The target is a bacterial methyltransferase domain protein.

Target sequence: MRGKKVLGLASGGGQQMPIFTALGAECTVLDYSDRQIEQERMVAQREGYLITLLQEDMSKPLPFANDTFDMIFHPVSNCYIEEVKPLWKECYRVLKKGGVLLSGLDIGINYLFDEEEKTLINTLPFNPLNNEEHLRQMQKSNGGIQFSHTLEEQINGQLEAGFTLLSLYDDTNGYGNLHEHNVASYIATRSIK

Starting minibinder sequence: MTPEDHAQMRNLKMILRLLPDPNELEDEDDVRVARKQLEAMGFTFDDLDEVRDFLREMRDSRN

Here is the predicted structure of the unmutated complex.
């Protein structure tokens, strides 16, 4: 990673980007949450490394030139944007040729169930802007507005943007009823420009 | 572990399993950074060799 430019896309919080910095990467973090950006700043100051921090909305055009980054690290966060396909196009644009996109993605399974993960209570897509029941559920949860996304949106959307998918694995929640039944709720993808 | 801790573990697995050069996380300095992150989540280790063993197990297992 030495001398490589890495974008942490919705990666705030100060937990994973220090690893890339220790590997010698030049890191930028983009996150909409001022709390997450401040946490990144606190960790960088405490541990004594340099990092570029931008508070921006990833649902809008990314504030970077074409062919800027060698890698994008994009942890699970697409549930907070209504449209994922424009994001894939922007990731493709800002990556260098041969650049790598590492993405953690929800696949919508958790949005089918009640809080105990025992009863199917929703039909997908989960979209509070187009469904009054989904809006009511989000208002009760104290969480931000969230959207489910299909495998087609998450995987084929990357292919449509021009990426080649190199590898994929799935993962569970790590806890709860779906986890105890070994149900995958997430995937991770490695894609190359 | 909390739901947030599981998310952090998922992110660490993504780094460990999907980095183009899988040997970069075996350097002593890289292991120390990973140790600090794991200890912030409540794990404890006696030495860096225990950290290396844990990271290899995470890398080689699905979970």
């Amino acid at each position: 990673m030495r001398g490589k430019k890495v974008l942490g896309l919705a990666s705030g919080g100060g937990q994973q980007m220090p690893i890339f910095t220790a590997l010698g990467a030049e890191c930028t973090v983009l996150d909409y949450s001022d709390r997450q950006i401040e946490q990144e700043r606190m960790v960088a100051q405490r541990e004594g490394y340099l990092i570029t921090l931008l508070q921006e909305d990833m649902s809008k055009p990314l504030p970077f030139a074409n062919d800027t980054f060698d890698m994008i690290f994009h942890p699970v966060s697409n549930c907070y944007i209504e449209e994922v396909k424009p994001l894939w196009k922007e990731c493709y644009r800002v990556l260098k040729k041969g650049g790598v996109l590492l993405s953690g993605l929800d696949i919508g399974i958790n949005y089918l169930f009640d809080e105990e993960e025992k009863t199917l209570i929703n039909t997908l897509p989960f979209n509070p802007l187009n469904n009054e029941e989904h809006l009511r559920q989000m208002q009760k949860s104290n969480g931000g507005i969230q959207f489910s996304h299909t495998l087609e949106e998450q995987i084929n959307g990357q292919l449509e943007a021009g990426f080649t998918l190199l590898s994929l694995y799935d993962d569970t929640n790590g806890y709860g009823n779906l986890h105890e039944h070994n149900v995958a709720s997430y995937i991770a993808t490695r894609s190359i420009k | 572990m909390t739901p947030e801790d599981h998310a952090q573990m998922r992110n660490l697995k993504m780094i460990l399993r999907l980095l183009p050069d899988p040997n970069e996380l075996e350097d002593e300095d890289d292991v120390r950074v990973a140790r600090k992150q794991l200890e912030a989540m409540g794990f404890t280790f006696d030495d860096l060799d225990e950290v290396r063993d844990f990271l290899r197990e995470m890398r080689d297992s699905r979970n």

All the structures and outcomes described here are computed predictions, and none has been tested by experiment.

The first trial was M14L, and with it the binder was predicted to bind the target far less tightly. In the starting design, M14 on the binder's first helix lay against target F73, S103, G104 and A188, while its backbone hydrogen-bonded to target Y169. The leucine variant could not be placed reliably on the target, so there were no new contacts to compare. Both side chains are hydrophobic, which suggests that the difficulty was shape: a slender, flexible methionine may fit where a branched leucine cannot. M14 was kept.

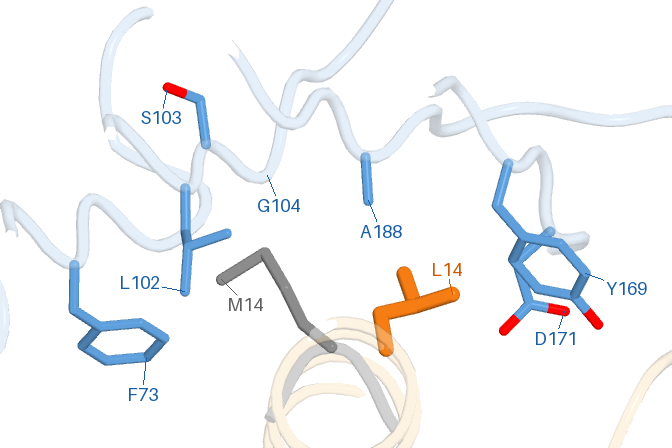
M14L is shown with the old side chain in gray, the new one in orange, and target residues including F73, G104, Y169 and A188 in blue. These views use one predicted model apiece and draw its polar contacts as dashes; the text follows the consensus of the predictions, so the two can differ.

The next trial set R17L against the starting design, and the predicted advantage went to the starting design by a wide margin. R17, one turn further along the first helix, had rested on target Y169, whereas the leucine variant had no trustworthy binding position. Arginine can lay its flat, positively charged end against an aromatic ring, and leucine probably lacked the reach or the chemistry to replace it.

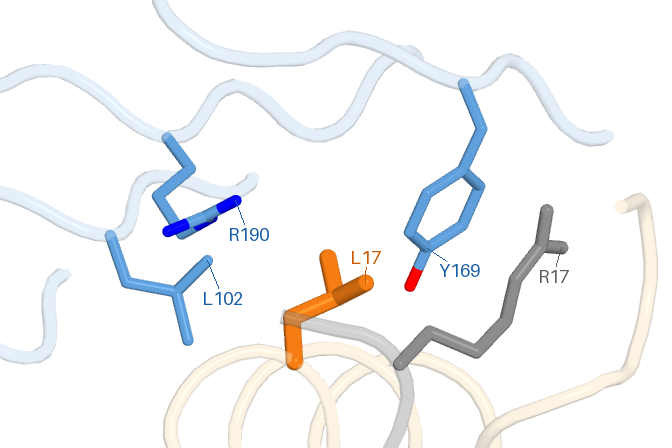
R17L is shown beside target L102, Y169 and R190.

When M14L and R17Y were modeled together, the complex was strongly destabilized. The pair altered both the methionine against target F73 and the arginine against target Y169, and the resulting arrangement was too uncertain to interpret. M14L had been very damaging alone, so this trial said little about the tyrosine except that it did not compensate.

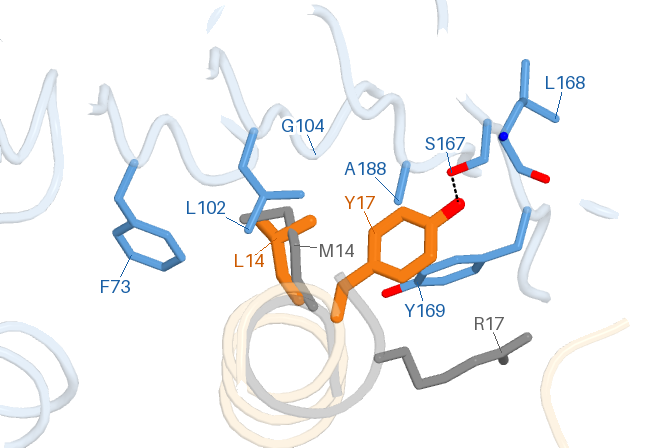
M14L and R17Y are shown among target residues including F73, L102, Y169 and A188.

With P3M and L12E, both in the first helix, the binder was expected to bind much more weakly. P3 had sat against target Y175 and L12 had only grazed target I19; the variant's contacts could not be established. Removing the proline may have disturbed the start of the helix, or the glutamate may have brought a charge too close to a hydrophobic surface. The trial could not separate the two, and neither was retained.

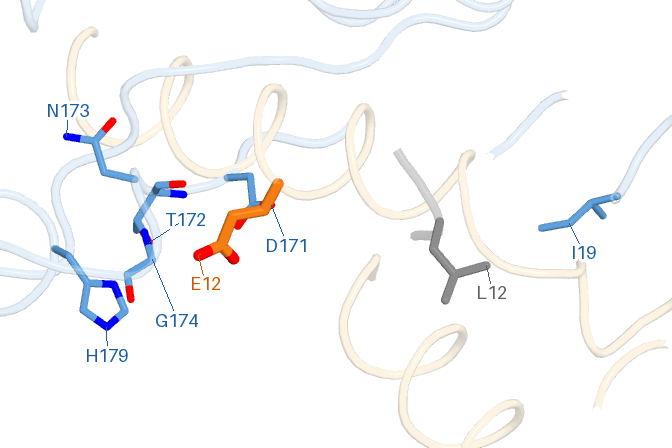
L12E is shown with the variant laid onto the earlier design's pose, along with target residues including I19, D171 and G174.

H6R against the starting design gave a large predicted advantage to the starting design. H6, in the first helix, had nestled against target G174 and Y175 and hydrogen-bonded to the G174 backbone. With arginine there, no dependable placement emerged. A compact ring that can both pack and hydrogen-bond plausibly suits this target loop better than a long, flexible side chain.

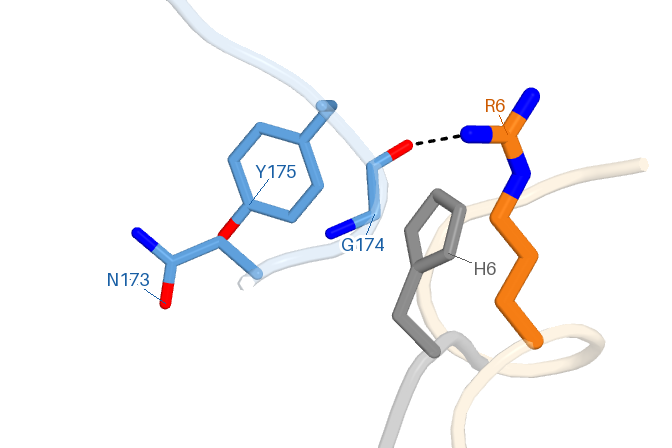
H6R is shown next to target N173, G174 and Y175.

When P20I was modeled, the complex was destabilized. P20 lay in the loop between the binder's first two helices and touched target M71, but where the isoleucine would sit remained unclear. Isoleucine might seem a reasonable partner for methionine, so the old contact does not explain the result. Its branched shape may simply have suited the loop poorly.

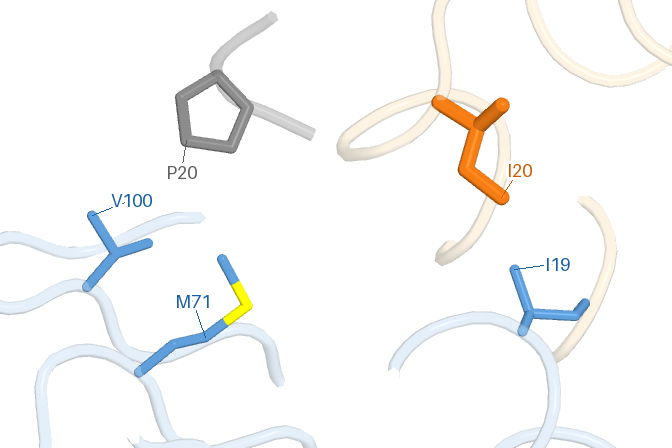
P20I is shown with the variant superimposed on the earlier design's pose, near target I19, M71 and V100.

With R17Y alone, the binder was predicted to bind less tightly, though the loss was smaller than with leucine. The variant had no well-defined position on the target, so whether tyrosine took over the arginine's contact with target Y169 is unknown. One reading is that a flat ring recovers some of that packing without supplying the positive charge.

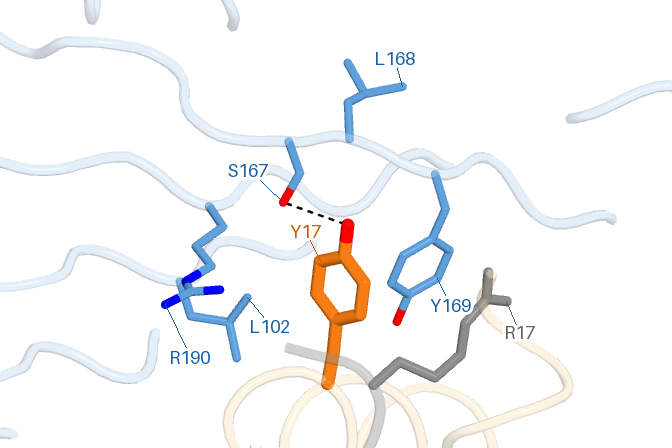
R17Y is shown with target L102, S167, L168, Y169 and R190.

Comparing R10Q plus K36E with the starting design, the prediction heavily favored the starting design. R10 on the first helix had leaned on target Y186, and K36 on the second had formed a salt bridge with target E47. No reliable complex was obtained for the variant. Glutamine shortens and neutralizes the first side chain, while glutamate would face E47 with a like charge, so either or both could have been responsible.

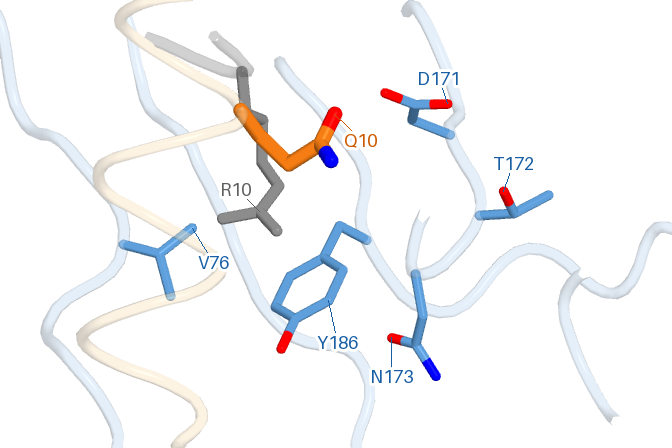
R10Q is shown with target V76, D171, T172, N173 and Y186.

When R17E was modeled, the complex was severely destabilized, and the arginine's contact with target Y169 gave way to an unresolved arrangement. A carboxylate is a poor partner for the electron-rich face of an aromatic ring. Taken with the leucine and tyrosine results, this suggests a preference for a long, positively charged side chain here. The starting design remained the best design so far.

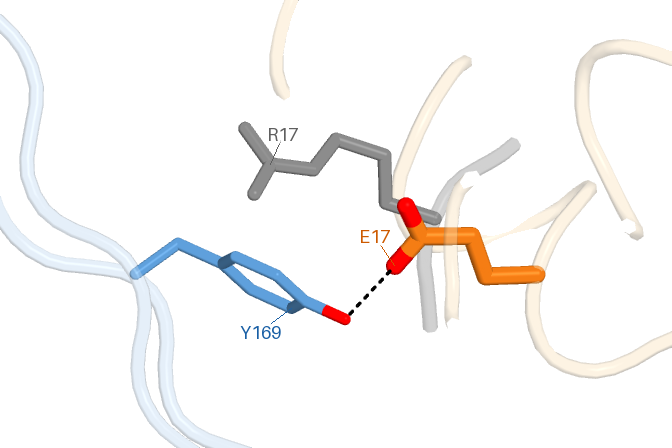
R17E is shown beside target Y169.

With D30F, the binder was predicted to bind far more tightly. D30, on the second helix, had held a carboxylate against target L23; the phenylalanine covered both L23 and target I19. Replacing a charge with a nonpolar group at this hydrophobic patch was the likely benefit, since a carboxylate gives up water there and finds no partner in return.

The interface also shifted elsewhere. The backbone of binder L18 gained a hydrogen bond to target R190, binder D27 met target L23, and binder R62 bonded to the backbone of target D170. Binder P3 and Q37 lost their packing against target Y175 and Q15, respectively, and binder E24 lost its hydrogen bond to the backbone of target M1. D30F was carried forward.

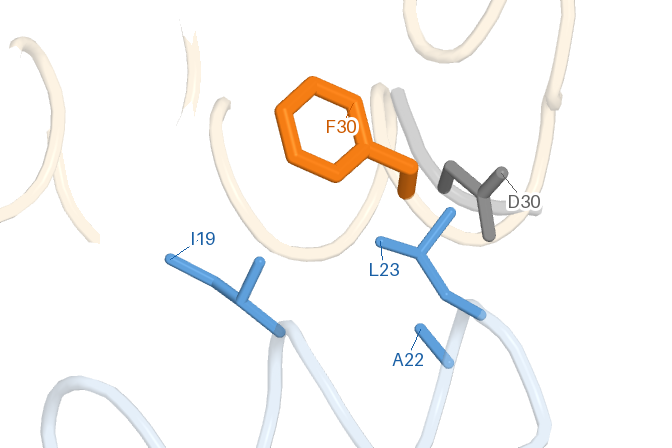
D30F is shown with target I19, A22 and L23.

E24L was then set against the best design so far, and the predicted advantage went to the variant. In the D30F design, this loop glutamate only brushed target L23, whereas leucine settled against it. The likely explanation is again that an aliphatic side chain suits this hydrophobic patch better than an acid. E24L was kept along with D30F.

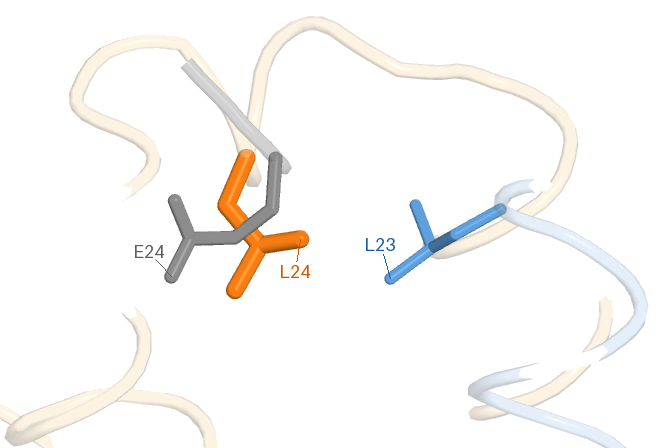
E24L is shown next to target L23.

When N11Y and M14W were modeled together in the first helix, the complex was greatly destabilized. N11 had touched target Q16 and F73; the tyrosine kept Q16, reached target P75 and V76, and hydrogen-bonded to the V76 backbone. The tryptophan gave up the methionine's contacts with target F73, L102, S103 and Y169, spreading instead toward target V76, Y186 and A188 and hydrogen-bonding to target D171. Both positions had therefore left F73, and binder L18 no longer packed against target R190. The new contacts look attractive and do not explain the loss, but two bulky rings may have kept the helix from seating well. Neither was kept.

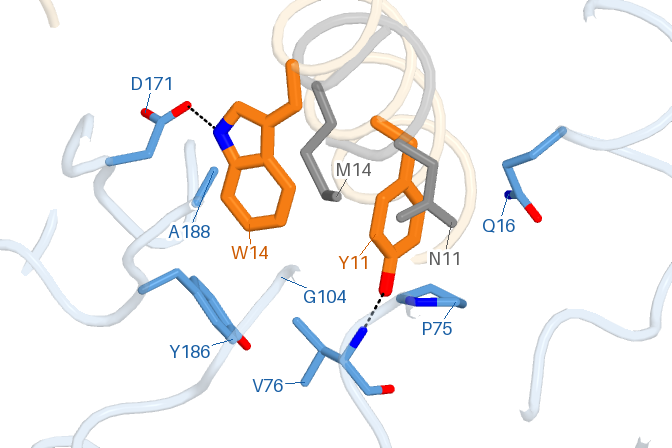
N11Y and M14W are shown among target residues including Q16, V76, D171 and Y186.

With P20K and F30A, the binder was predicted to bind more tightly than the best design so far. The loop proline by now only skimmed target R190, and the lysine lay against it, presumably through its aliphatic stem, since both tips are positive. On the second helix, F30 had been resting on target I19, whereas the alanine touched target L23. Binder P3, H6 and K13 gained packing against target Y175, G174 and D171, respectively, while binder R10, N11 and Q37 lost it with target V76, F73 and I19. Neither substitution can be credited alone, but position 30 evidently did not need a large ring in this setting. Both were carried forward, together with L24.

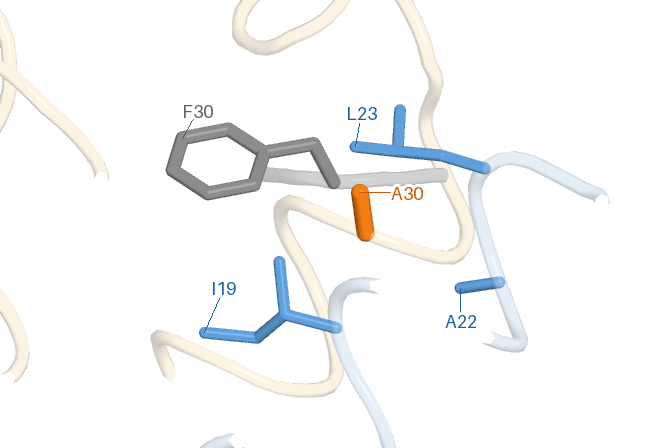
F30A is shown with target I19, A22 and L23.

Between L18W and the best design so far, the computed advantage lay with the existing design. L18, at the end of the first helix, sat among target L102, Y169, A188, T189 and R190. Tryptophan kept those neighbors and reached target S167 and L168, but the backbone hydrogen bonds from binder positions 18 and 19 to R190 disappeared, as did the packing of binder K20 against it. The larger ring probably pushed the end of the helix and the adjoining loop out of position.

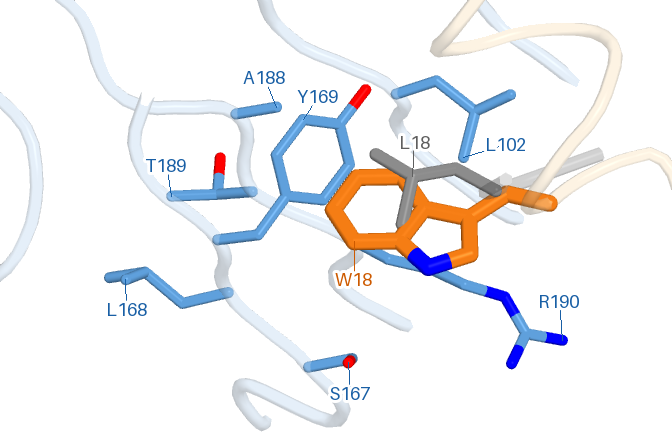
L18W is shown among target residues including L102, S167, Y169 and R190.

When K13L and M14F were modeled, the complex was sharply destabilized. K13, on the first helix, had lain along target Y169 and D171 and formed a salt bridge with D171; leucine made no lasting contact. Phenylalanine retained the methionine's packing against target F73, S103 and G104 but lost the backbone hydrogen bond to Y169. The missing salt bridge and the more rigid side chain could each have contributed, and both substitutions were dropped.

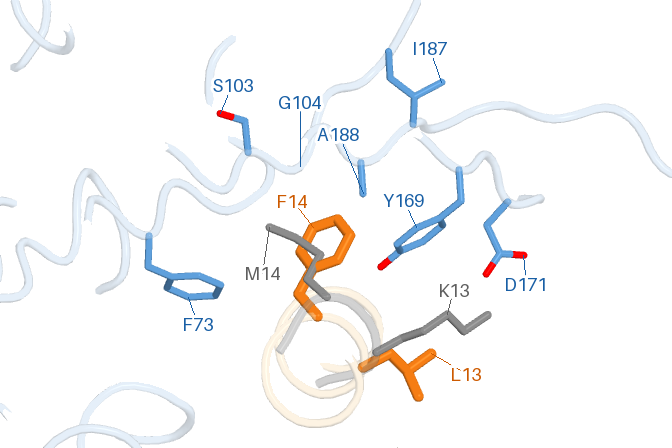
K13L and M14F are shown with target residues including F73, G104, Y169 and D171.

With L18R and A30S, the binder was expected to hold the target far less tightly. Arginine hydrogen-bonded to target S167 and still touched target Y169 and R190, but it lost the leucine's contacts with target L102, A188 and T189 and the backbone bond to R190. Serine left target L23 and made only glancing contact with target I19 and A22. Both substitutions put polar groups where nonpolar ones had packed, a plausible cost that cannot be divided between them. L18 and A30 stayed.

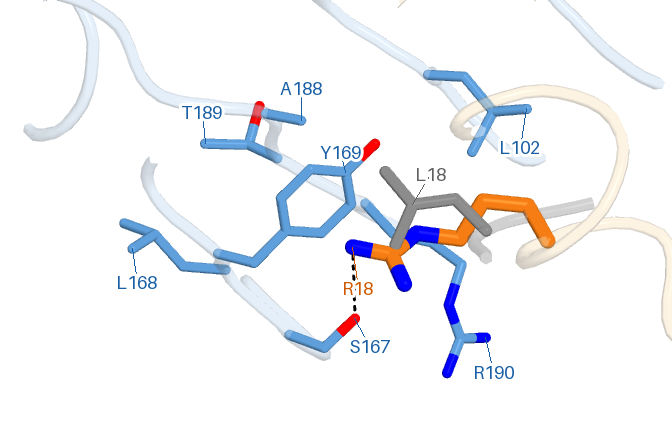
L18R is shown with target residues including L102, S167, Y169 and R190.

K13I with L19E, weighed against the best design so far, left the predicted advantage with the existing design. Isoleucine still touched target Y169 but could not form the salt bridge to target D171. In the binder's loop, L19 had fitted against target M1, F20 and M71, with its backbone bonded to target R190, and glutamate hardly engaged any of them. Binder I15 also lost target I19. A charge seems ill suited to that hydrophobic cluster, although the lost salt bridge may have mattered as well.

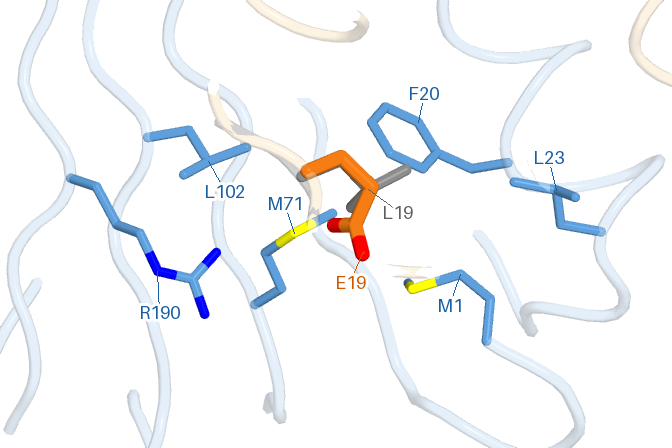
L19E is shown among target residues including M1, F20, M71 and R190.

When R10K and L19K were modeled, the complex was strongly destabilized. R10 had packed against target D171 and Y186 and hydrogen-bonded to Y186 and the backbone of target N173. Lysine touched N173 and Y186 but bonded to the backbone of target T172 instead. K19 kept target M1 and F20 while losing target M71 and the backbone bond to target R190, and binder K13, I15 and L18 each lost some packing. Lysine's amine may be a poor stand-in for arginine's broad hydrogen-bonding end, and position 19 may tolerate neither charge, but neither effect was isolated. The pair was not retained.

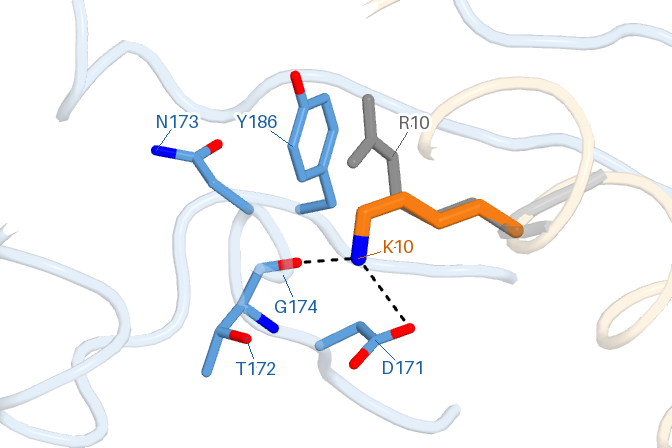
R10K is shown with target D171, T172, N173, G174 and Y186.

The best design overall differed from the start by P20K, E24L and D30A. It was predicted to bind far better than the starting design, with a confidently modeled interface.

Final sequence: MTPEDHAQMRNLKMILRLLKDPNLLEDEDAVRVARKQLEAMGFTFDDLDEVRDFLREMRDSRN

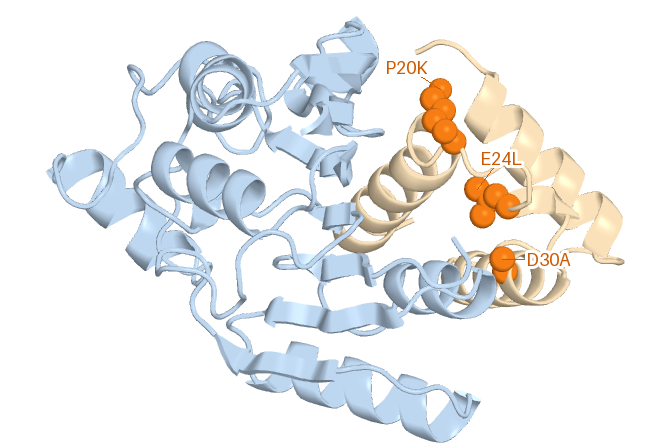
The whole final complex is shown with the target in pale blue, the binder in pale orange, and the side chains that differ from the start as orange spheres.

The predictions favor a binder whose first helix presents medium-sized hydrophobic side chains: M14 against target F73 and G104, I15 against target I19 and F20, and L18 against target L102 and A188. Fit appears to matter more than bulk, since leucine at 14 and tryptophan at 18 each weakened predicted binding. Around this core, they favor histidine at 6 by target G174 and Y175, and arginine at 17 on target Y169. Evidence from paired substitutions alone also supports arginine at 10 by target Y186, lysines at 13 and 36 opposite target D171 and E47, and leucine at 19 by target F20 and M71.

Near target I19 and L23, the predictions favor nonpolar side chains at binder positions 24 and 30, with leucine serving at 24 and alanine sufficient at 30 when lysine occupies 20. They disfavor charges against the hydrophobic patches, large rings in place of the central methionine and leucine, and substitutions that give up the salt bridges or the backbone hydrogen bonds to target Y169 and R190.